# Fitting a minibinder to a TTF-type domain

The surface this binder covers is a patch of leucines and aromatic rings, mostly on helices, bordered by loops and strands carrying charged and polar groups. It belongs to a TTF-type domain-containing protein from flowering plants (Mesangiospermae). Nothing here has been tested at the bench: the structures and all changes in binding are computed.

Target sequence: MVDILLQKGPKRDKSIRHGPRDKISRRFSATAYSRVLPNGETCDREWLVYSKDLDKIFCFCCKLLRKGLVRGSLANEGFSDWIHLSGRLQQHETSREHVTNMSTWYDLRTRLKNNQTIDKVAQ

Starting binder, 68 residues: MSPEEIRELVREGEEAIYIVFFGGPPDPEEIREKFKSNKPVFEEVFRIFLRRRGIDEDVIEEIVRELQ

Backbone model:
Amino acid sequence: MVDILLQKGPKRDKSIRHGPRDKISRRFSATAYSRVLPNGETCDREWLVYSKDLDKIFCFCCKLLRKGLVRGSLANEGFSDWIHLSGRLQQHETSREHVTNMSTWYDLRTRLKNNQTIDKVAQ
Amino acid sequence: MSPEEIRELVREGEEAIYIVFFGGPPDPEEIREKFKSNKPVFEEVFRIFLRRRGIDEDVIEEIVRELQ
Repeated sequence: MVDILLQKGPKRDKSIRHGPRDKISRRFSATAYSRVLPNGETCDREWLVYSKDLDKIFCFCCKLLRKGLVRGSLANEGFSDWIHLSGRLQQHETSREHVTNMSTWYDLRTRLKNNQTIDKVAQ
Repeated sequence: MSPEEIRELVREGEEAIYIVFFGGPPDPEEIREKFKSNKPVFEEVFRIFLRRRGIDEDVIEEIVRELQ
């Protein structure tokens, strides 16, 4: 049971290609899950979670692991200002807070996996 | 920090975990069920959530112990 959450991570339903349009006809698009690198390759924004029910995106590691007060809707109530999405994503993923929280998440995942594997074998 | 403020923070943490791992919106009965069946993961994440918001370690341990 614990392994399922660690293996799958945040709930990300990529079959949802678009969210509903807002007042200026902008919307969430599943292309937001991918970042295009300078060499033209793409990488997954593992931190990004879209909630269909809320029609918002979150940075899961900043929402769960942030230290103290952190500005920005990605770590708090959720982001839905779609016209500014690309700029917000770029700003967020290069921030010190985000990088630190992602590192904390990876450390936590590793520790939880280790606790699971040492159960019953050595003792 | 007052007892009511702590209670609100605990509720916020449970809802945040549910939104992130299960897609929200939070359902009180589902949160309890998922928390019990995934207790080690949720306890560790919840400790970090509380610590990062300034809750003292002895209070964190009391809160986590009461999350049955």

The binder meets the target mainly through its first and third helices. Each candidate is made from, and compared with, the best design so far, called the parent.

## The end of helix 1 and its neighbours

The first candidate has tyrosine in place of Val20, and predicted affinity decreases. In the parent, Val20 rests against the target's Pro10, Phe60 and Leu64 while its backbone hydrogen-bonds to that of Lys11. With tyrosine, the complex has no reliable arrangement. A large ring probably cannot fit where the two backbones come so close.

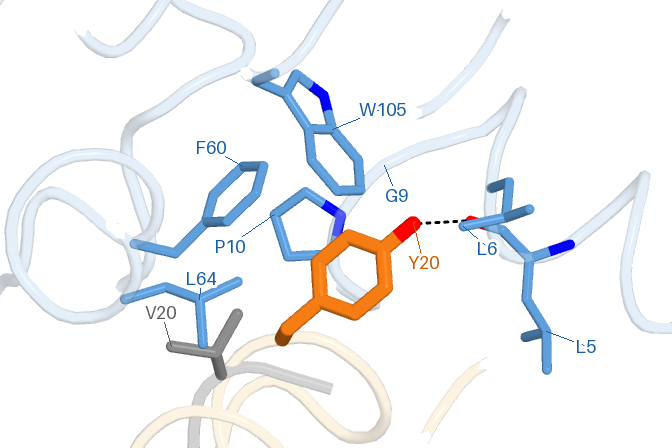
Tyrosine in place of Val20 near the target's Pro10, Phe60 and Leu64, with the old side chain gray, the new one orange and target residues blue. Throughout, dashed lines are the polar contacts of just the one model drawn; only those that persist from model to model count as bonds in the text.

Next come glutamate in place of Phe21, asparagine in place of Gly23 and tryptophan in place of Pro40; together they score below the parent. Phe21 normally contacts the target's Gly9, Leu64 and Trp105, Gly23 makes a backbone hydrogen bond to Ser51, and Pro40 touches Val2. The candidate's placement is uncertain. A charge in that nonpolar site is a plausible cause, though any of the three could contribute.

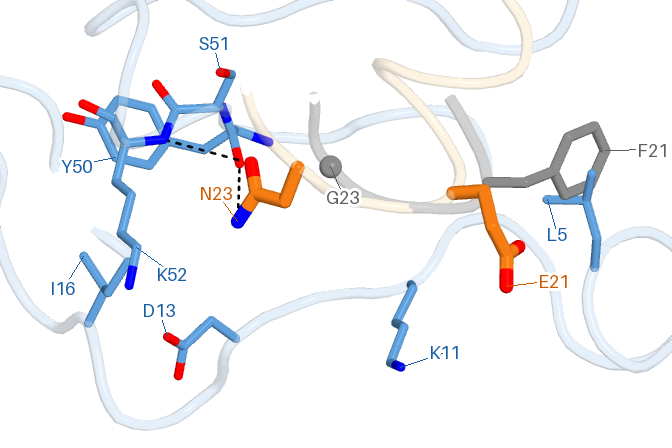
Asparagine in place of Gly23 and glutamate in place of Phe21, with target residues including Leu5, Lys11 and Ser51.

With threonine in place of Val20, tyrosine in place of Glu44 and histidine in place of Arg53, predicted affinity decreases. The parent's Glu44 forms a salt bridge with the target's Arg111, and its Arg53 hydrogen-bonds to the backbone of Lys63. Threonine keeps valine's shape but brings a hydroxyl into greasy surroundings. Without a dependable model of the complex, these possible costs cannot be separated.

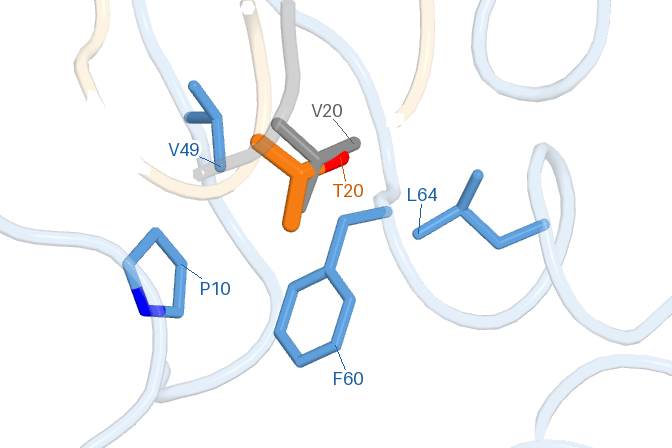
Threonine in place of Val20, with the target's Pro10, Val49, Phe60 and Leu64.

Lysine in place of Phe21, on its own, scores below the parent. The ring that lies against the target's Leu64 and Trp105 becomes a flexible, charged chain, and the binder no longer settles into a clear position. The site likely needs the ring's broad nonpolar face.

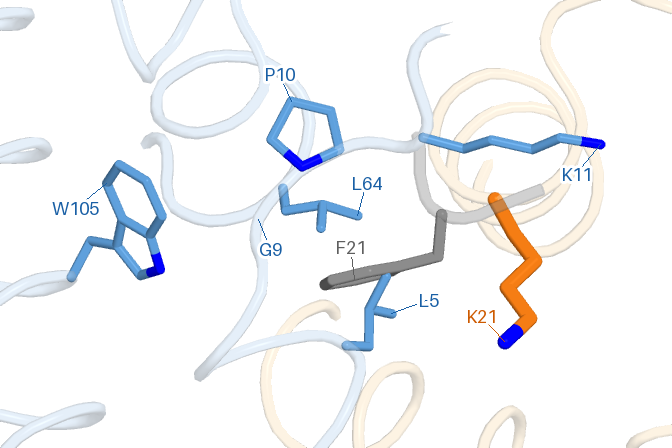
Lysine in place of Phe21, with the target's Gly9, Pro10, Leu64 and Trp105.

## Around helix 3 and along helix 1

Leucine in place of Asn38 leaves predicted affinity about the same. Asn38 sits in the loop before helix 3 and touches the target's Leu5. Leucine might seem a natural partner there, but the modelled complex is too uncertain to show such a contact, and the parent stays.

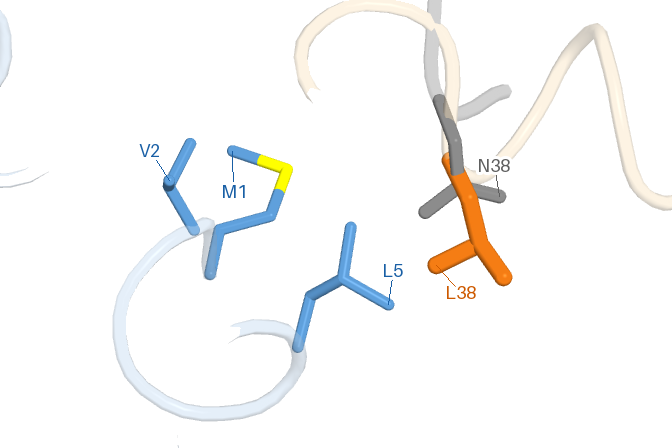
Leucine in place of Asn38, with the target's Met1, Val2 and Leu5.

Predicted affinity decreases with alanine in place of Arg53. This helix 3 arginine reaches the backbone of the target's Lys63 and lies against Arg66, despite their like charges. Alanine can neither reach that far nor donate a side-chain hydrogen bond, and no convincing binding mode emerges. The arginine's contacts apparently outweigh the repulsion.

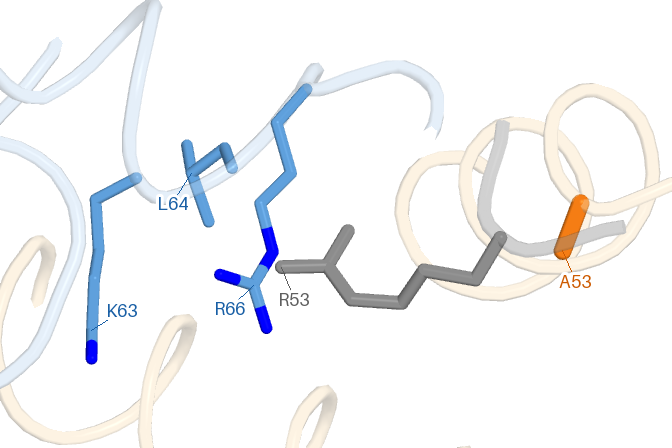
Alanine in place of Arg53, with the target's Lys63, Leu64 and Arg66.

A candidate combining proline in place of Glu12, tryptophan in place of Ile19 and leucine in place of Phe49 scores below the parent. The original residues supply, respectively, a salt bridge to the target's Arg66, packing against Leu54 and Phe58, and contact with Leu64. The new complex is poorly defined. Proline could disrupt helix 1, tryptophan could crowd its site, or leucine could fall short.

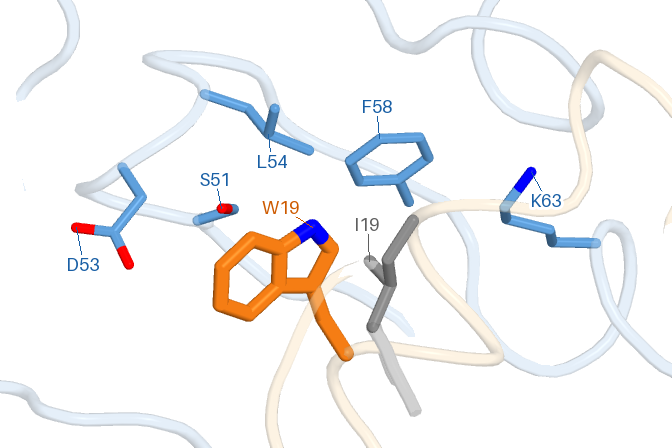
Tryptophan in place of Ile19, overlaid on the parent's pose, with the target's Asp53, Leu54 and Phe58.

Isoleucine in place of Val20, glutamine in place of Phe22 and glutamine in place of Arg53 together decrease predicted affinity. Val20 is well packed in the parent, whereas Phe22 only grazes the target's Lys11. The new contacts cannot be read with confidence. Losing Arg53 could be enough, given the alanine result, so this says little about isoleucine itself.

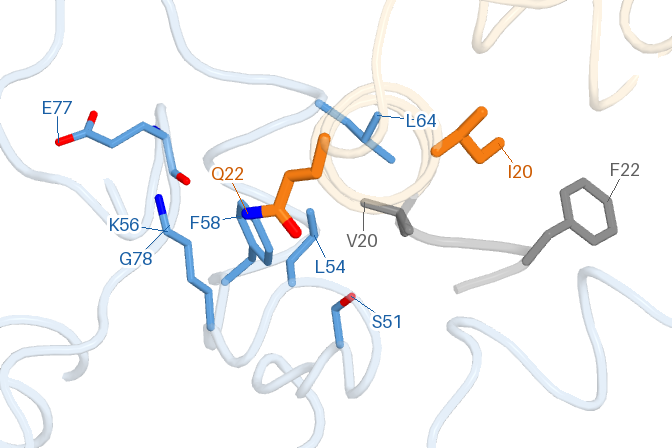
Isoleucine in place of Val20 and glutamine in place of Phe22, overlaid on the parent's pose, with target residues including Ser51, Phe58 and Leu64.

## The start of helix 3, and helix 2

Glutamine in place of Glu44 scores about level with the parent and is not kept. Glutamate touches the target's Leu108 and Leu112 and pairs with Arg111; glutamine gives these up and contacts Ile118. Elsewhere, the binder's Pro25 gains the target's Leu54, while Phe21 loses Gly9 and Ile48 loses Leu65. The salt bridge seems dispensable, perhaps because water competes for both charges.

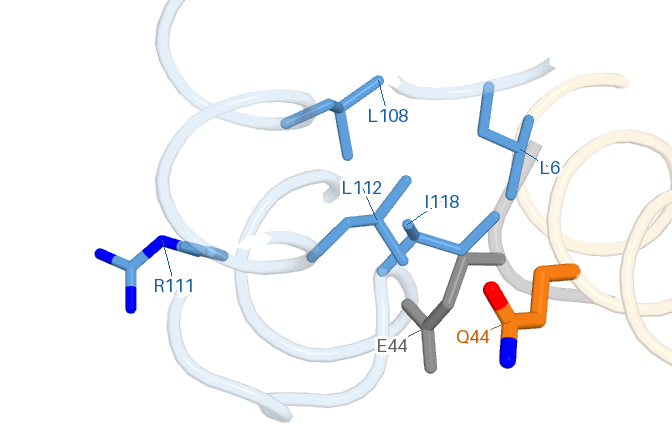
Glutamine in place of Glu44, with the target's Leu108, Arg111, Leu112 and Ile118.

With arginine in place of Pro40, predicted affinity increases. Proline only touches the target's Val2, but arginine stretches to hydrogen-bond with the backbone of Leu112 and lies against Gln116. Backbone carbonyls near a helix end often have spare capacity for hydrogen bonds, which may explain why a long donor suits this spot. This candidate becomes the parent.

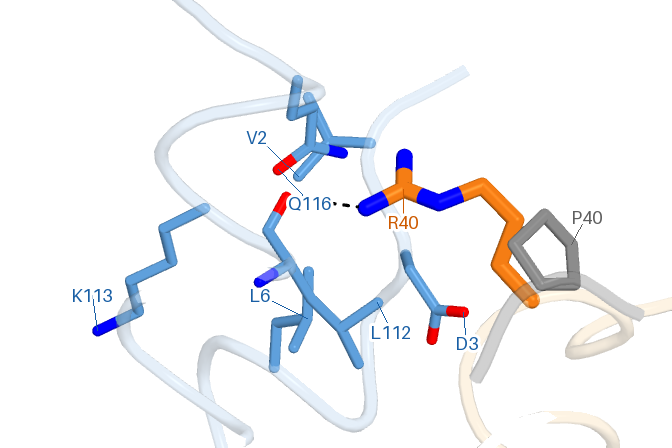
Arginine in place of Pro40, with the target's Val2, Asp3, Leu112 and Gln116.

Isoleucine in place of Arg32 scores below the new parent. Neither side chain at this helix 2 position makes lasting contact with the target, yet the binder's Phe21 loses its packing on the target's Trp105. The effect is presumably indirect, through the binder's own fold.

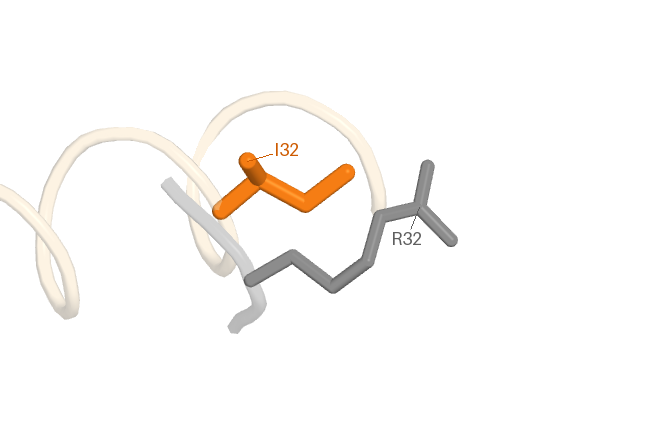
Isoleucine in place of Arg32, with no target residue near enough to draw.

## The contact face of helix 1

Predicted affinity decreases sharply with leucine in place of Phe21. In the current parent, the ring nestles among the target's Leu5, Gly9, Pro10, Leu64 and Trp105. Leucine is also hydrophobic, yet it leaves the binder without a well-defined seat. The size and flatness of phenylalanine seem to matter too.

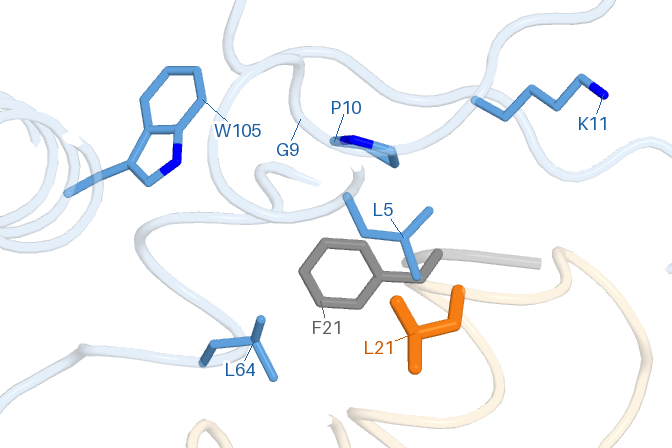
Leucine in place of Phe21, with the target's Leu5, Gly9, Pro10, Leu64 and Trp105.

The candidate with isoleucine in place of Ala16 scores below the parent. Alanine's methyl group rests against the target's Lys63, and with isoleucine the docking becomes uncertain. There is probably too little room here for a branched side chain.

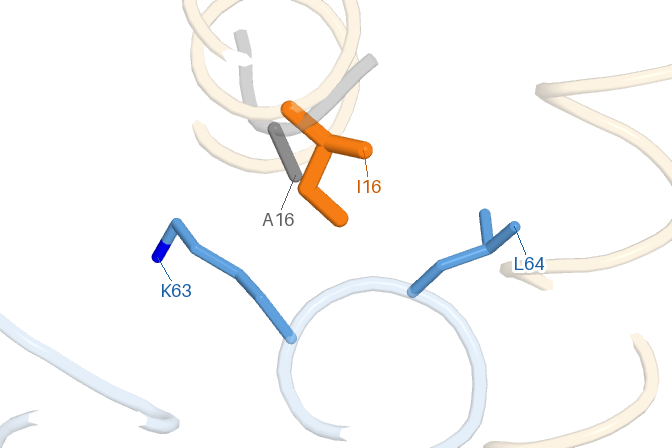
Isoleucine in place of Ala16, with the target's Lys63 and Leu64.

Lysine in place of Phe21, now alongside Arg40, scores far below the parent. Once more, no trustworthy complex forms without the ring between the target's Pro10 and Trp105. The hydrogen bond from Arg40 apparently cannot make up for putting a charge in this nonpolar site.

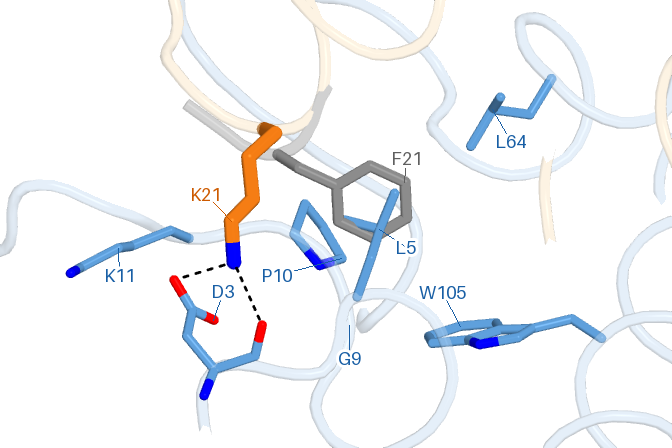
Lysine in place of Phe21 in the Arg40 design, with the target's Leu5, Pro10, Leu64 and Trp105.

Histidine in place of Glu12 decreases predicted affinity. Glutamate forms a salt bridge with the target's Arg66, which the mostly neutral histidine only brushes. The binder's Arg53 also loses its packing against Arg66. This suggests that Glu12 helps two positive side chains sit together, which would explain why this salt bridge matters more than the one at position 44.

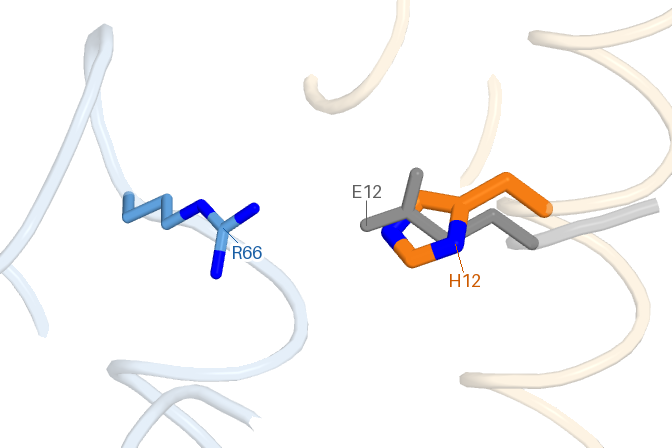
Histidine in place of Glu12, with the target's Arg66.

## Position 20 and the middle of helix 3

Isoleucine in place of Val20, alanine in place of Glu44 and leucine in place of Val45 together score above the parent. Ile20 keeps the target's Pro10 and Phe60 and the backbone bond to Lys11, though not Leu64. Ala44 retains only Leu112, and Leu45 touches Leu64 as valine does. The binder's Arg40 gains a salt bridge to the target's Asp3 and a hydrogen bond to Asn115, and Ile48 trades Leu65 for Ile118. Phe21 loses Leu64, and Arg52 loses Arg66.

Removing Glu44 may free Arg40 from a competing charge one helical turn away, but no single replacement can be credited. All three pass into the next parent.

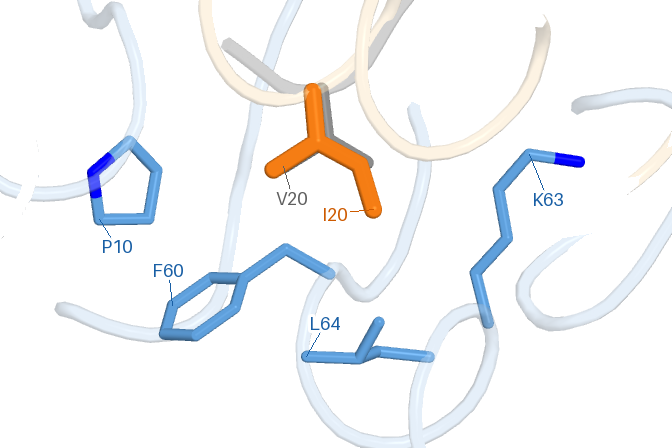
Isoleucine in place of Val20, with the target's Pro10, Phe60, Lys63 and Leu64.

With leucine in place of Phe46, predicted affinity increases greatly, and the replacement is kept. Neither residue holds a steady contact with the target, and the only change at the interface is that the binder's Ile48 loses the target's Ala122. The contacts do not explain the gain. Leucine may let the binder's own helices pack more comfortably.

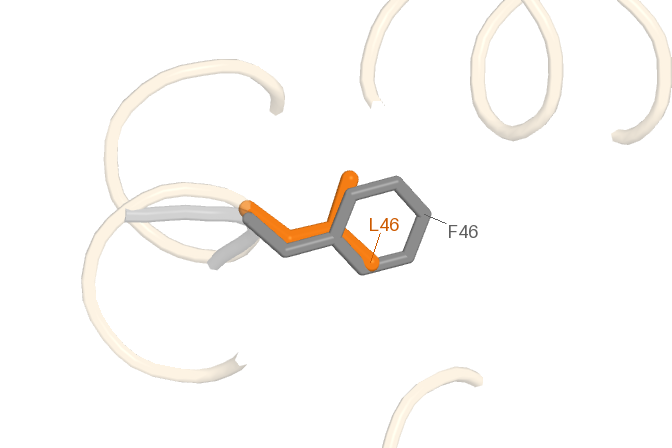
Leucine in place of Phe46, with no target residue within drawing range.

## The complex as a whole

That last candidate is the best overall, with a confidently modelled interface and a predicted affinity far above that of the start. It carries Ile20, Arg40, Ala44, Leu45 and Leu46.

Final binder: MSPEEIRELVREGEEAIYIIFFGGPPDPEEIREKFKSNKRVFEALLRIFLRRRGIDEDVIEEIVRELQ

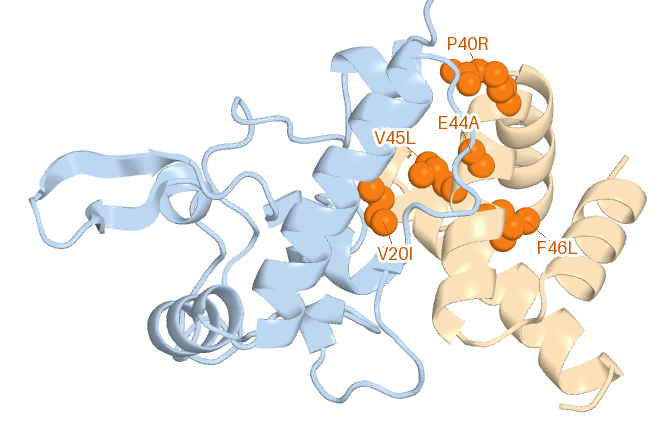
The final complex, with the target pale blue, the binder pale orange and side chains that differ from the start as orange spheres.

The predictions favor a closely fitted nonpolar centre on helix 1: phenylalanine at 21 against the target's Pro10 and Trp105, valine or isoleucine at 20 against Phe60, and a small residue at 16 beside Lys63. The binder's Ile19, Ile48 and Phe49 extend this packing, though none is tested alone.

At the edges, they favor arginines at 40 and 53 that reach the target's backbone, and glutamate at 12 facing the target's Arg66. Position 44 needs no charge. Away from the interface, leucine is preferred to phenylalanine at 46, and arginine to isoleucine at 32. The changes to avoid are a charged or smaller side chain at 21, a large ring at 20, extra bulk at 16, and removal of Glu12 or Arg53.